A nanobody against the leucine-responsive regulatory protein

The starting design is a single-domain antibody (VHH) that the prediction cannot place with confidence on its target, the leucine-responsive regulatory protein from Pseudomonadota. All structures and binding outcomes described here come from a model, and none has been measured.

Target sequence: MMSIDEVDRKLLARLKIDGRASVTTLSGVLGLARGTVQSRLTRLIEARVIKRFTVELNAPEAHDLVCAVMMIEVRGNTANSVQKALQRMPEITSLHRTCGVWDLVVEIETTNLVEFDGILARIRELPGVSNSETCPLLRQIG

Starting nanobody: DVQLQASGGGSVQAGGSLRLSCVASQNVFGNNLAGWYRQVPGSQRERVALIMAKLILYAGSVEGRFTISRDNAKNSIYLQMNNLKPEDSAVYYCRADFKREYWGQGTQVTVSS

Predicted starting complex, target first:
Amino acid sequence: MMSIDEVDRKLLARLKIDGRASVTTLSGVLGLARGTVQSRLTRLIEARVIKRFTVELNAPEAHDLVCAVMMIEVRGNTANSVQKALQRMPEITSLHRTCGVWDLVVEIETTNLVEFDGILARIRELPGVSNSETCPLLRQIG
Amino acid sequence: DVQLQASGGGSVQAGGSLRLSCVASQNVFGNNLAGWYRQVPGSQRERVALIMAKLILYAGSVEGRFTISRDNAKNSIYLQMNNLKPEDSAVYYCRADFKREYWGQGTQVTVSS
Repeated sequence: MMSIDEVDRKLLARLKIDGRASVTTLSGVLGLARGTVQSRLTRLIEARVIKRFTVELNAPEAHDLVCAVMMIEVRGNTANSVQKALQRMPEITSLHRTCGVWDLVVEIETTNLVEFDGILARIRELPGVSNSETCPLLRQIG
Repeated sequence: DVQLQASGGGSVQAGGSLRLSCVASQNVFGNNLAGWYRQVPGSQRERVALIMAKLILYAGSVEGRFTISRDNAKNSIYLQMNNLKPEDSAVYYCRADFKREYWGQGTQVTVSS
């Protein structure tokens, strides 16, 4: 991965706010020549520092999803195998190792309660899962 | 450990009503996934109604006739069953999903013609 300097960081920070900012807008906001902005942006894309551009939706269909956070405790020598099994489940949108009482934290996203019921059962049936706690995500506030 | 006690089953004529209750020994329903299932001997257990937070889902065969509800102050969920049909005859089981899957012992519902 190439080095990222302070100019690159400012450019990336602005794009996180406005991914469709034009070169002219970025040039103005950052106080940089247009050529500099263009060459930096091209380099960041080519080096895969910028992986992709995407959209964040506020559509009504997104509000029909059944979402939860699940904390998982695993028996000591099974964490890698449980992690690998979880990574193959498309309903799991995020997976982290943690410290403390829990070993893994996952975010789950399904389209209905039947699918949600099914994924909870599958996770709990994985060899090595000794305990779990599921926290449904109700209304998004921020 | 959590204990679920299902009750309210019985015999009723077609068109009648019953109200099933499921009381938990701990406050496990909250906003967590819970529901009612039923089983006829020799068949797989089928989902009847699910509830989680504000979301409710019914099996197509009972929609409009059955109502699931939750009373967290009493650590309970309920199934109001109206316009019962002979095909609704089964053992009804309640379920709570809190840290693990918990099941009630079942309550028999028998609907005669």

Residues are numbered sequentially along each chain, not by an antibody scheme. Every substitution is in the nanobody, whose variable loops are CDR1, CDR2 and CDR3. Each design is compared with the baseline, meaning the best design so far, which is initially the starting sequence.

1. Met52 to Gln in CDR2, with Glu101 to Pro in CDR3, gives a predicted loss. Glutamine makes position 52 more polar, while proline removes a charge and restricts the backbone. Neither this design nor the baseline has a reliable placement, so no contact can account for the difference.

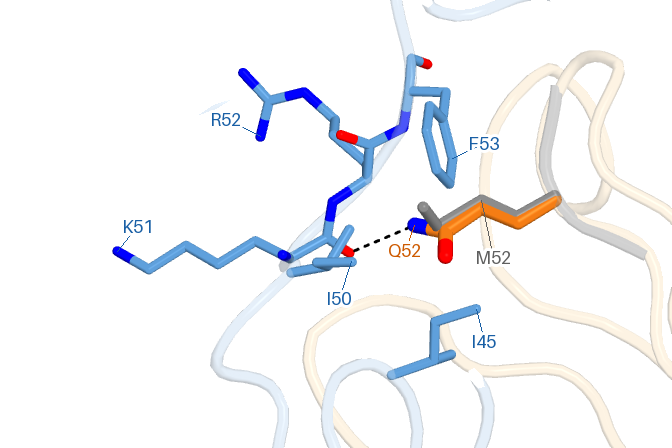
Met52 to Gln near target Ile50, Lys51, Arg52 and Phe53, with the old binder laid onto the new pose; in close-ups the old side chain is gray, the new one orange and the target's residues blue. In every panel, a dashed line is a polar contact in that particular model; the text goes by what most predictions agree on, which may be fewer bonds.

2. With Arg100 to Asp and Glu101 to Trp, both in CDR3, predicted affinity decreases. The pair reverses one charge and replaces the next with a large aromatic ring. The binding position remains uncertain, leaving no structural explanation, and the starting sequence stays the baseline.

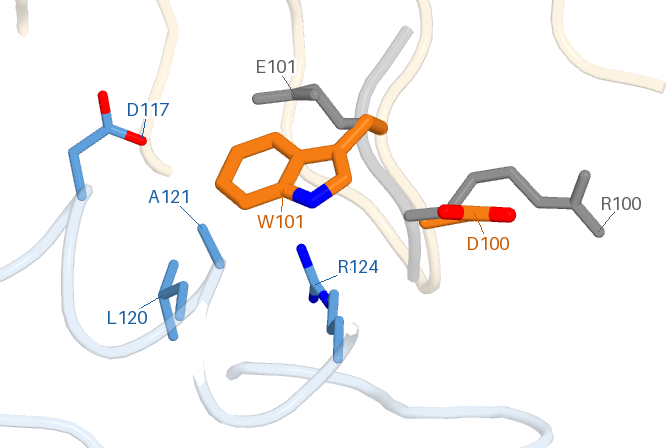
Arg100 to Asp and Glu101 to Trp, with target Asp117, Leu120, Ala121 and Arg124.

3. The design carrying Leu33 to Lys in CDR1 and Asp97 to Asn in CDR3 comes out behind in the prediction. Both substitutions make the nanobody more positive, and the first also removes a hydrophobic side chain. The model still finds no dependable arrangement of the two proteins, and neither is kept.

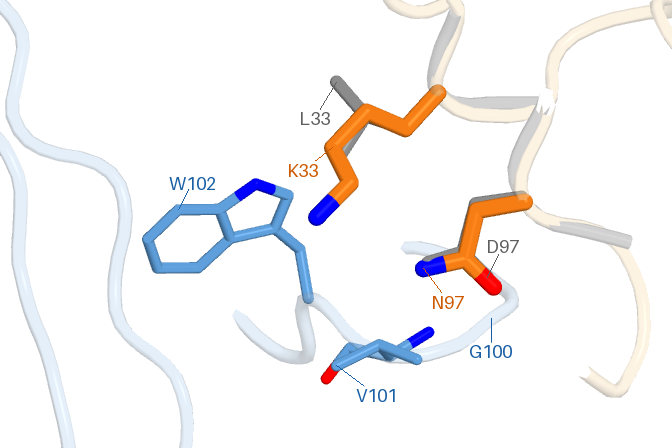
Leu33 to Lys and Asp97 to Asn, with target Gly100, Val101 and Trp102 and the old binder laid onto the new pose.

4. Met52 to Phe and Leu57 to Gln, both in CDR2, increase predicted affinity. The nanobody now has a defined position. Phe52 rests against a hydrophobic patch on the target, formed by strand residues Val66, Ala68 and Pro136 and helix residues Leu113 and Phe116. Gln57 lies against target Leu113 and forms a hydrogen bond to its backbone. A rigid nonpolar ring plausibly suits the patch better than flexible methionine, with the amide securing its edge, although the two effects cannot be separated. This design becomes the baseline.

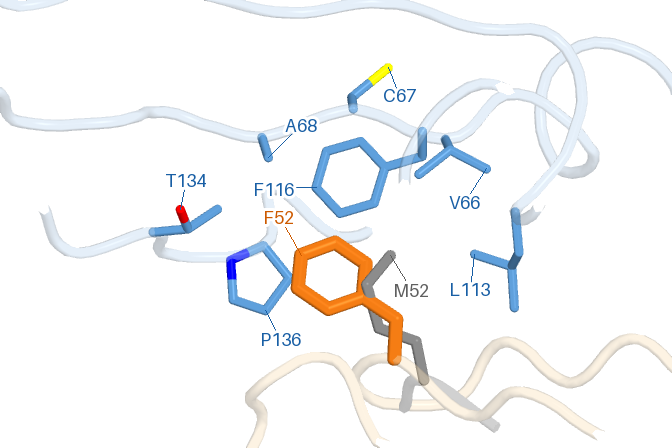
Met52 to Phe, with target Val66, Ala68, Leu113, Phe116 and Pro136.

5. When Phe52 to Glu in CDR2 is combined with Phe98 to Lys in CDR3, the modelled interface deteriorates. Glu52 still touches target Leu113, Phe116 and Pro136 but misses Val66 and Ala68, and the nanobody's Ala53 leaves Pro136. Phe98 only grazes target Glu133, whereas Lys98 bonds through its backbone to target Arg124. In CDR1, Asn31 reaches target Leu138, and Asn32 touches Pro136 and bonds to the backbone of Thr134. The likely cost of putting a carboxylate on a nonpolar surface may outweigh these additions. The baseline is unchanged.

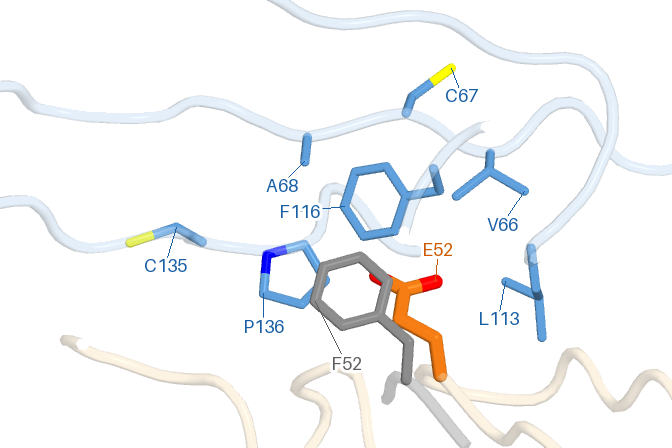
Phe52 to Glu, with target Val66, Ala68, Leu113, Phe116 and Pro136.

6. Leu33 to Gly in CDR1 and Lys99 to Leu in CDR3 produce a large predicted loss. In the baseline, Leu33 lies against target Asp117 and Lys99 against target Glu133. With both replaced, the model no longer places the nanobody reliably. Glycine removes the side chain and loosens the loop, while leucine takes a positive charge away from an acidic neighbour. Either could be responsible, and both are discarded.

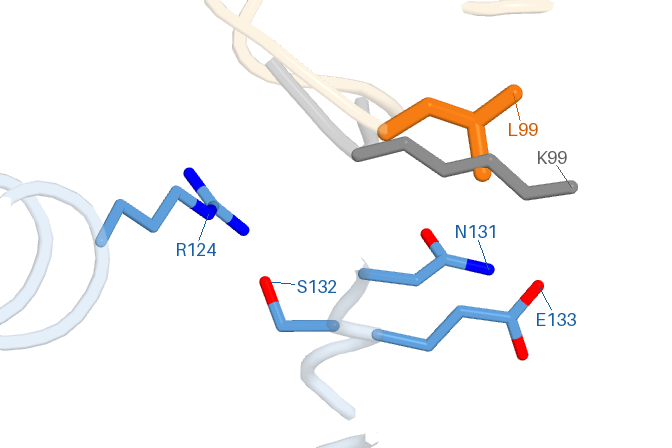
Lys99 to Leu, with target Arg124, Asn131, Ser132 and Glu133 and the variant laid onto the earlier design's pose.

7. Predicted affinity decreases sharply with Leu33 to Glu in CDR1 and Phe98 to Tyr in CDR3. The binding position again becomes uncertain. Glu33 would put a negative charge where leucine meets target Asp117, so repulsion is a reasonable suspect. Tyr98 adds a hydroxyl to a ring that only brushes target Glu133, but its effect is not isolated. The baseline stands.

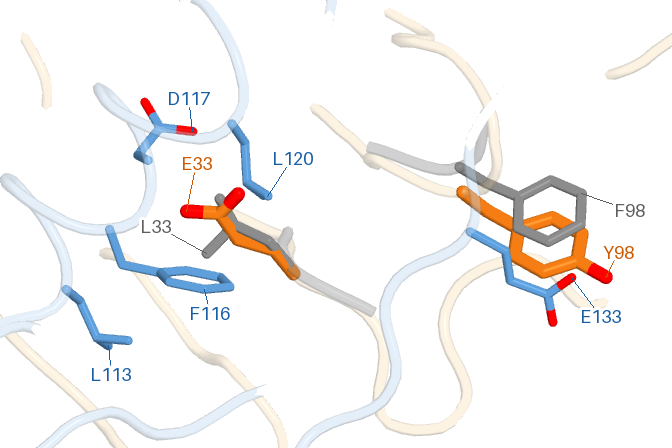
Leu33 to Glu and Phe98 to Tyr, with target Leu113, Phe116, Asp117, Leu120 and Glu133.

8. A design with Leu50 to Arg and Phe52 to Tyr, both in CDR2, comes out far behind in the prediction. Baseline Leu50 covers target Leu113 and Val114, beside the patch occupied by Phe52. The substitutions bring a charge and a hydroxyl to this nonpolar area, and the defined placement disappears. The cost of shielding those groups from water is a plausible cause. Neither is retained.

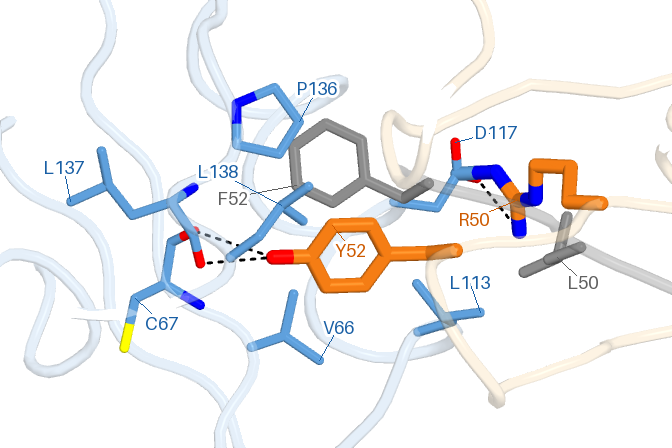
Leu50 to Arg and Phe52 to Tyr, with target Val66, Cys67, Leu113, Asp117 and Pro136.

9. Pairing Phe52 to Tyr with Gln57 to Asp, also in CDR2, decreases predicted affinity. Tyr52 keeps most of the patch and bonds to the backbone of target Cys67, but loses Ala68. Asp57 still touches target Leu113 without the backbone hydrogen bond, which its carboxylate cannot donate as an amide can. Elsewhere, the nanobody's Asn31 gains target Leu138, while its Arg47, Leu50 and Ala53 lose target Asp117, Val114 and Pro136, respectively. Tyrosine is compatible with a defined placement here, which suggests that Arg50 contributes to the larger loss in design 8. Design 4 remains the baseline.

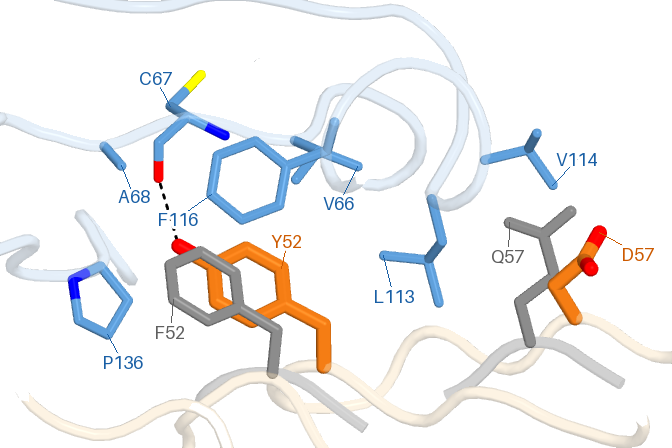
Phe52 to Tyr and Gln57 to Asp, with target Val66, Cys67, Ala68, Leu113, Phe116 and Pro136.

10. With Asp97 to Val and Lys99 to Asn, both in CDR3, the modelled interface improves. Asp97 has a salt bridge with target Arg124 but also sits close to the like charge of target Asp117, whereas Val97 makes only light contact with either. Asn99 gives up lysine's contact with target Glu133 and brushes Arg124, Asn131 and Ser132. The backbone of the nanobody's Phe98 gains a hydrogen bond to Arg124, while framework residues Tyr37 and Arg47 lose their hydrogen bond and salt bridge to Asp117. Relief of repulsion may explain the gain, though the contacts are mixed. Both substitutions enter the baseline.

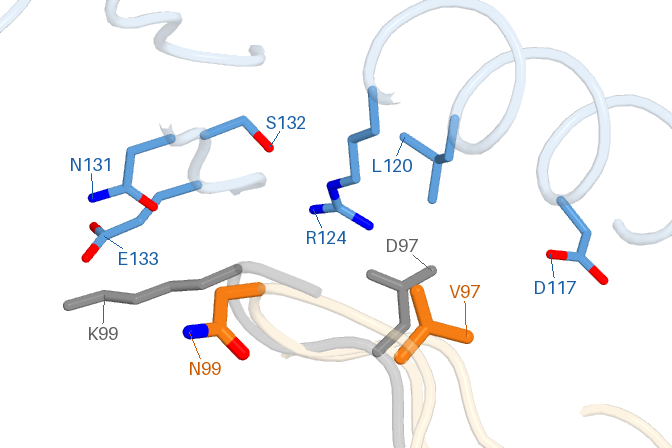
Asp97 to Val and Lys99 to Asn, with target Asp117, Arg124, Asn131, Ser132 and Glu133.

11. Leu55 to Tyr in CDR2, together with Arg95 to Ser in CDR3, results in a predicted loss. Tyr55 keeps leucine's contacts with target Val66 and Leu113, and also touches Leu65 and bonds to its backbone. Ser95 has no consistent contact, so arginine's salt bridge with target Asp117 is gone. The nanobody's Tyr37 and Arg47 regain Asp117, and its Gln57 reaches target Asn112. A loss despite these additions suggests that the Arg95 bridge matters, although Tyr55 may carry a cost of its own. The baseline is kept.

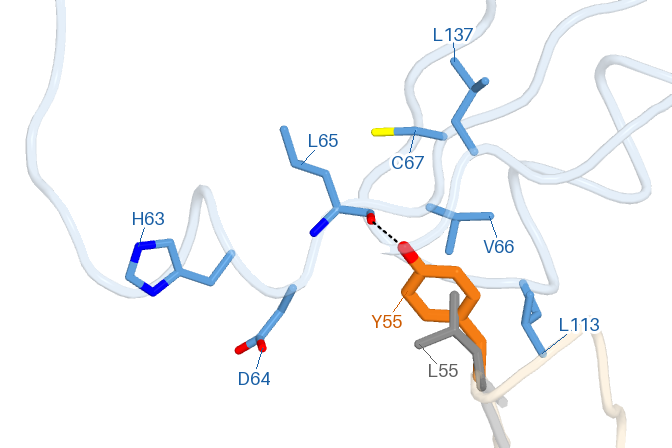
Leu55 to Tyr, with target Leu65, Val66 and Leu113.

12. Phe98 to Met and Glu101 to Asp, both in CDR3, bring a predicted gain. Met98 preserves the backbone hydrogen bond to target Arg124. Glu101 has no lasting contact, but the shorter Asp101 forms a salt bridge with that arginine. The nanobody's Asn99 also gains a hydrogen bond to target Asn131, while its Arg95 comes close to the like charge of Arg124. A better-placed carboxylate is a plausible source of the gain, though methionine may also help the loop settle. This design is the new baseline.

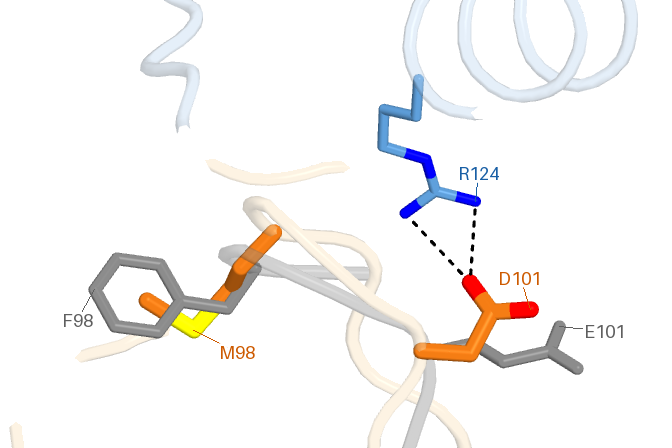
Phe98 to Met and Glu101 to Asp, with target Arg124.

13. Leu55 to Phe in CDR2 and Asn99 to Lys in CDR3 leave predicted affinity essentially unchanged. Phe55 extends leucine's contacts with target Val66 and Leu113 to Asp64 and Leu65. Lys99 loses the hydrogen bond to target Asn131 and only skims that residue, Arg124 and Ser132. The effects may cancel, or both may be small. The baseline retains Leu55 and Asn99.

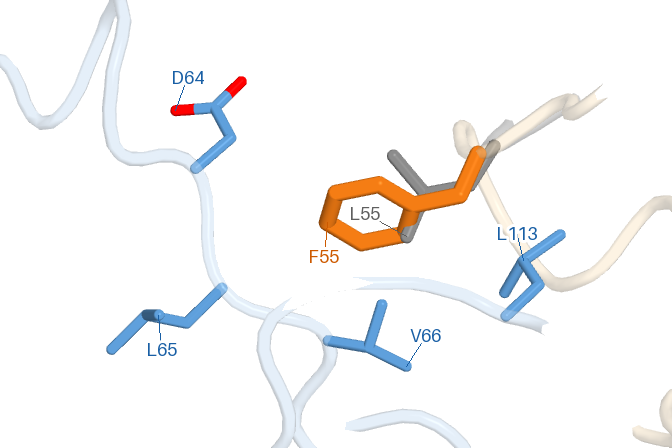
Leu55 to Phe, with target Asp64, Leu65, Val66 and Leu113.

14. The modelled interface deteriorates markedly with Leu33 to Ile in CDR1 and Asn99 to Ser in CDR3. Ile33 touches target Phe116 and Asp117, just as leucine does. Ser99 loses the hydrogen bond to target Asn131, and the nanobody's Gln57 gains one to the backbone of target Val114. These contacts do not explain so large a loss, especially as design 13 gives up the same Asn131 bond with no net penalty. Isoleucine's branching next to the backbone may fit poorly, but this is conjecture. Neither substitution is kept.

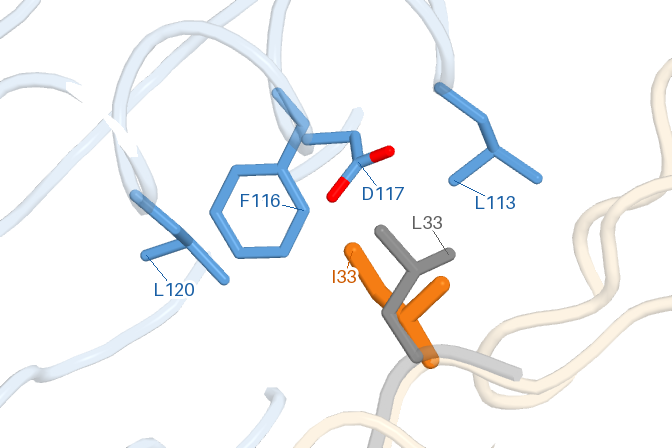
Leu33 to Ile, with target Leu113, Phe116, Asp117 and Leu120.

15. Asn32 to His in CDR1, combined with Gln57 to Val in CDR2, comes out behind in the prediction. Asn32 is only marginally in touch with target Thr134, and histidine finds no regular partner. Val57 still lies against target Leu113 but cannot form the backbone hydrogen bond, and the nanobody's Leu50 loses target Val114. The same bond and contact disappear in design 9, suggesting that glutamine helps seat CDR2 against the helix. The baseline does not change.

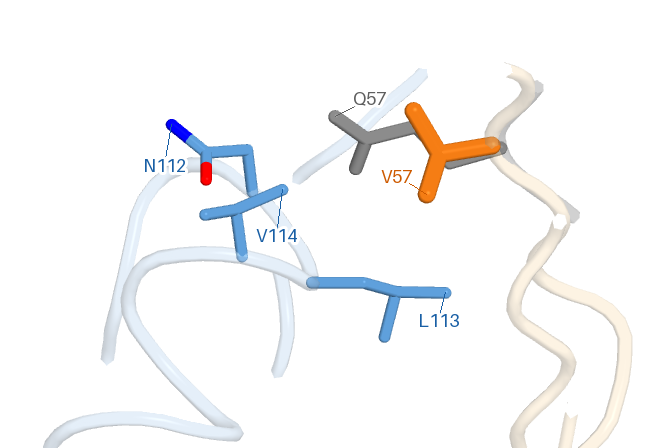
Gln57 to Val, with target Asn112, Leu113 and Val114.

16. Leu33 to Phe in CDR1 and Asp101 to Tyr in CDR3 cause a large decrease in predicted affinity. Phe33 adds target Leu113 and Leu120 to leucine's contacts with Phe116 and Asp117. Tyr101 lies against target Arg124 but cannot form a salt bridge. The nanobody's Tyr37 and Arg47 re-engage Asp117, its Arg95 moves away from Arg124, and its Asn99 loses the bond to target Asn131. The missing charge pair, crowding by the larger ring at position 33, or both could account for the result. Both substitutions are dropped.

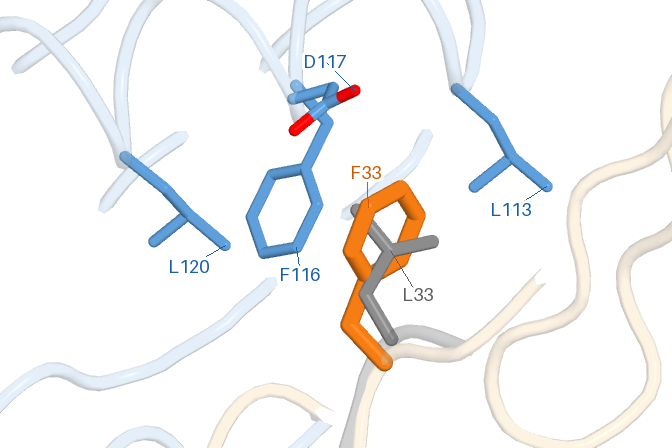
Leu33 to Phe, with target Leu113, Phe116, Asp117 and Leu120.

The best design overall is design 12, which carries Met52 to Phe, Leu57 to Gln, Asp97 to Val, Phe98 to Met, Lys99 to Asn and Glu101 to Asp. It comes out far ahead of the starting design in the prediction, and its interface is modelled with confidence.

Final nanobody: DVQLQASGGGSVQAGGSLRLSCVASQNVFGNNLAGWYRQVPGSQRERVALIFAKLIQYAGSVEGRFTISRDNAKNSIYLQMNNLKPEDSAVYYCRAVMNRDYWGQGTQVTVSS

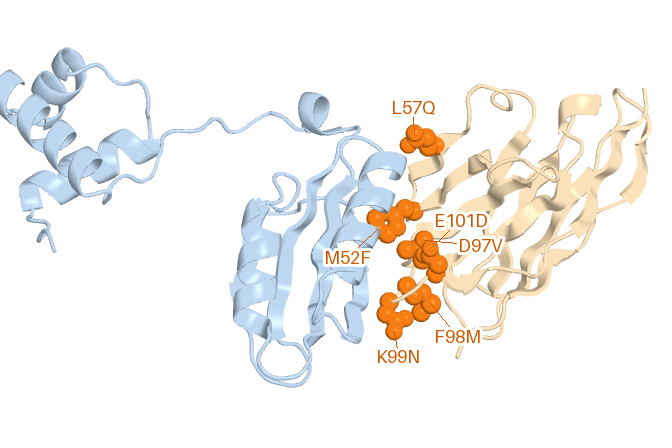
The whole final complex, with the target pale blue, the binder pale orange and the side chains that differ from the start as orange spheres.

The predictions favor a binder that covers the target's hydrophobic patch with nonpolar side chains and matches the charges beside it. Because every design changes a pair of residues, the preferences at single positions are inferences. On the patch, they favor Phe52 against target Val66, Ala68, Leu113, Phe116 and Pro136, flanked by Leu50, Ala53 and Leu55, with framework Arg47 against target Val114. Phenylalanine also appears tolerable at position 55. At the edge, the Gln57 amide supplies a hydrogen bond to the target's Leu113 backbone. Leucine is the preferred residue at position 33, against target Phe116 and Asp117, as every design that replaces it fares worse.

In CDR3, the predictions favor a positive Arg95 opposite target Asp117, a short acidic Asp101 opposite target Arg124, and an uncharged residue at position 97, which lies near both. The backbones of Met98 and Arg100 also bond to Arg124, and Asn99 bonds to target Asn131, although that bond may be dispensable. The choices to avoid are charged or polar replacements at positions 50 and 52, acids near target Asp117, and substitutions that remove the Gln57 hydrogen bond or either CDR3 salt bridge. Added contacts alone are a poor guide, since several designs gain them while predicted affinity decreases.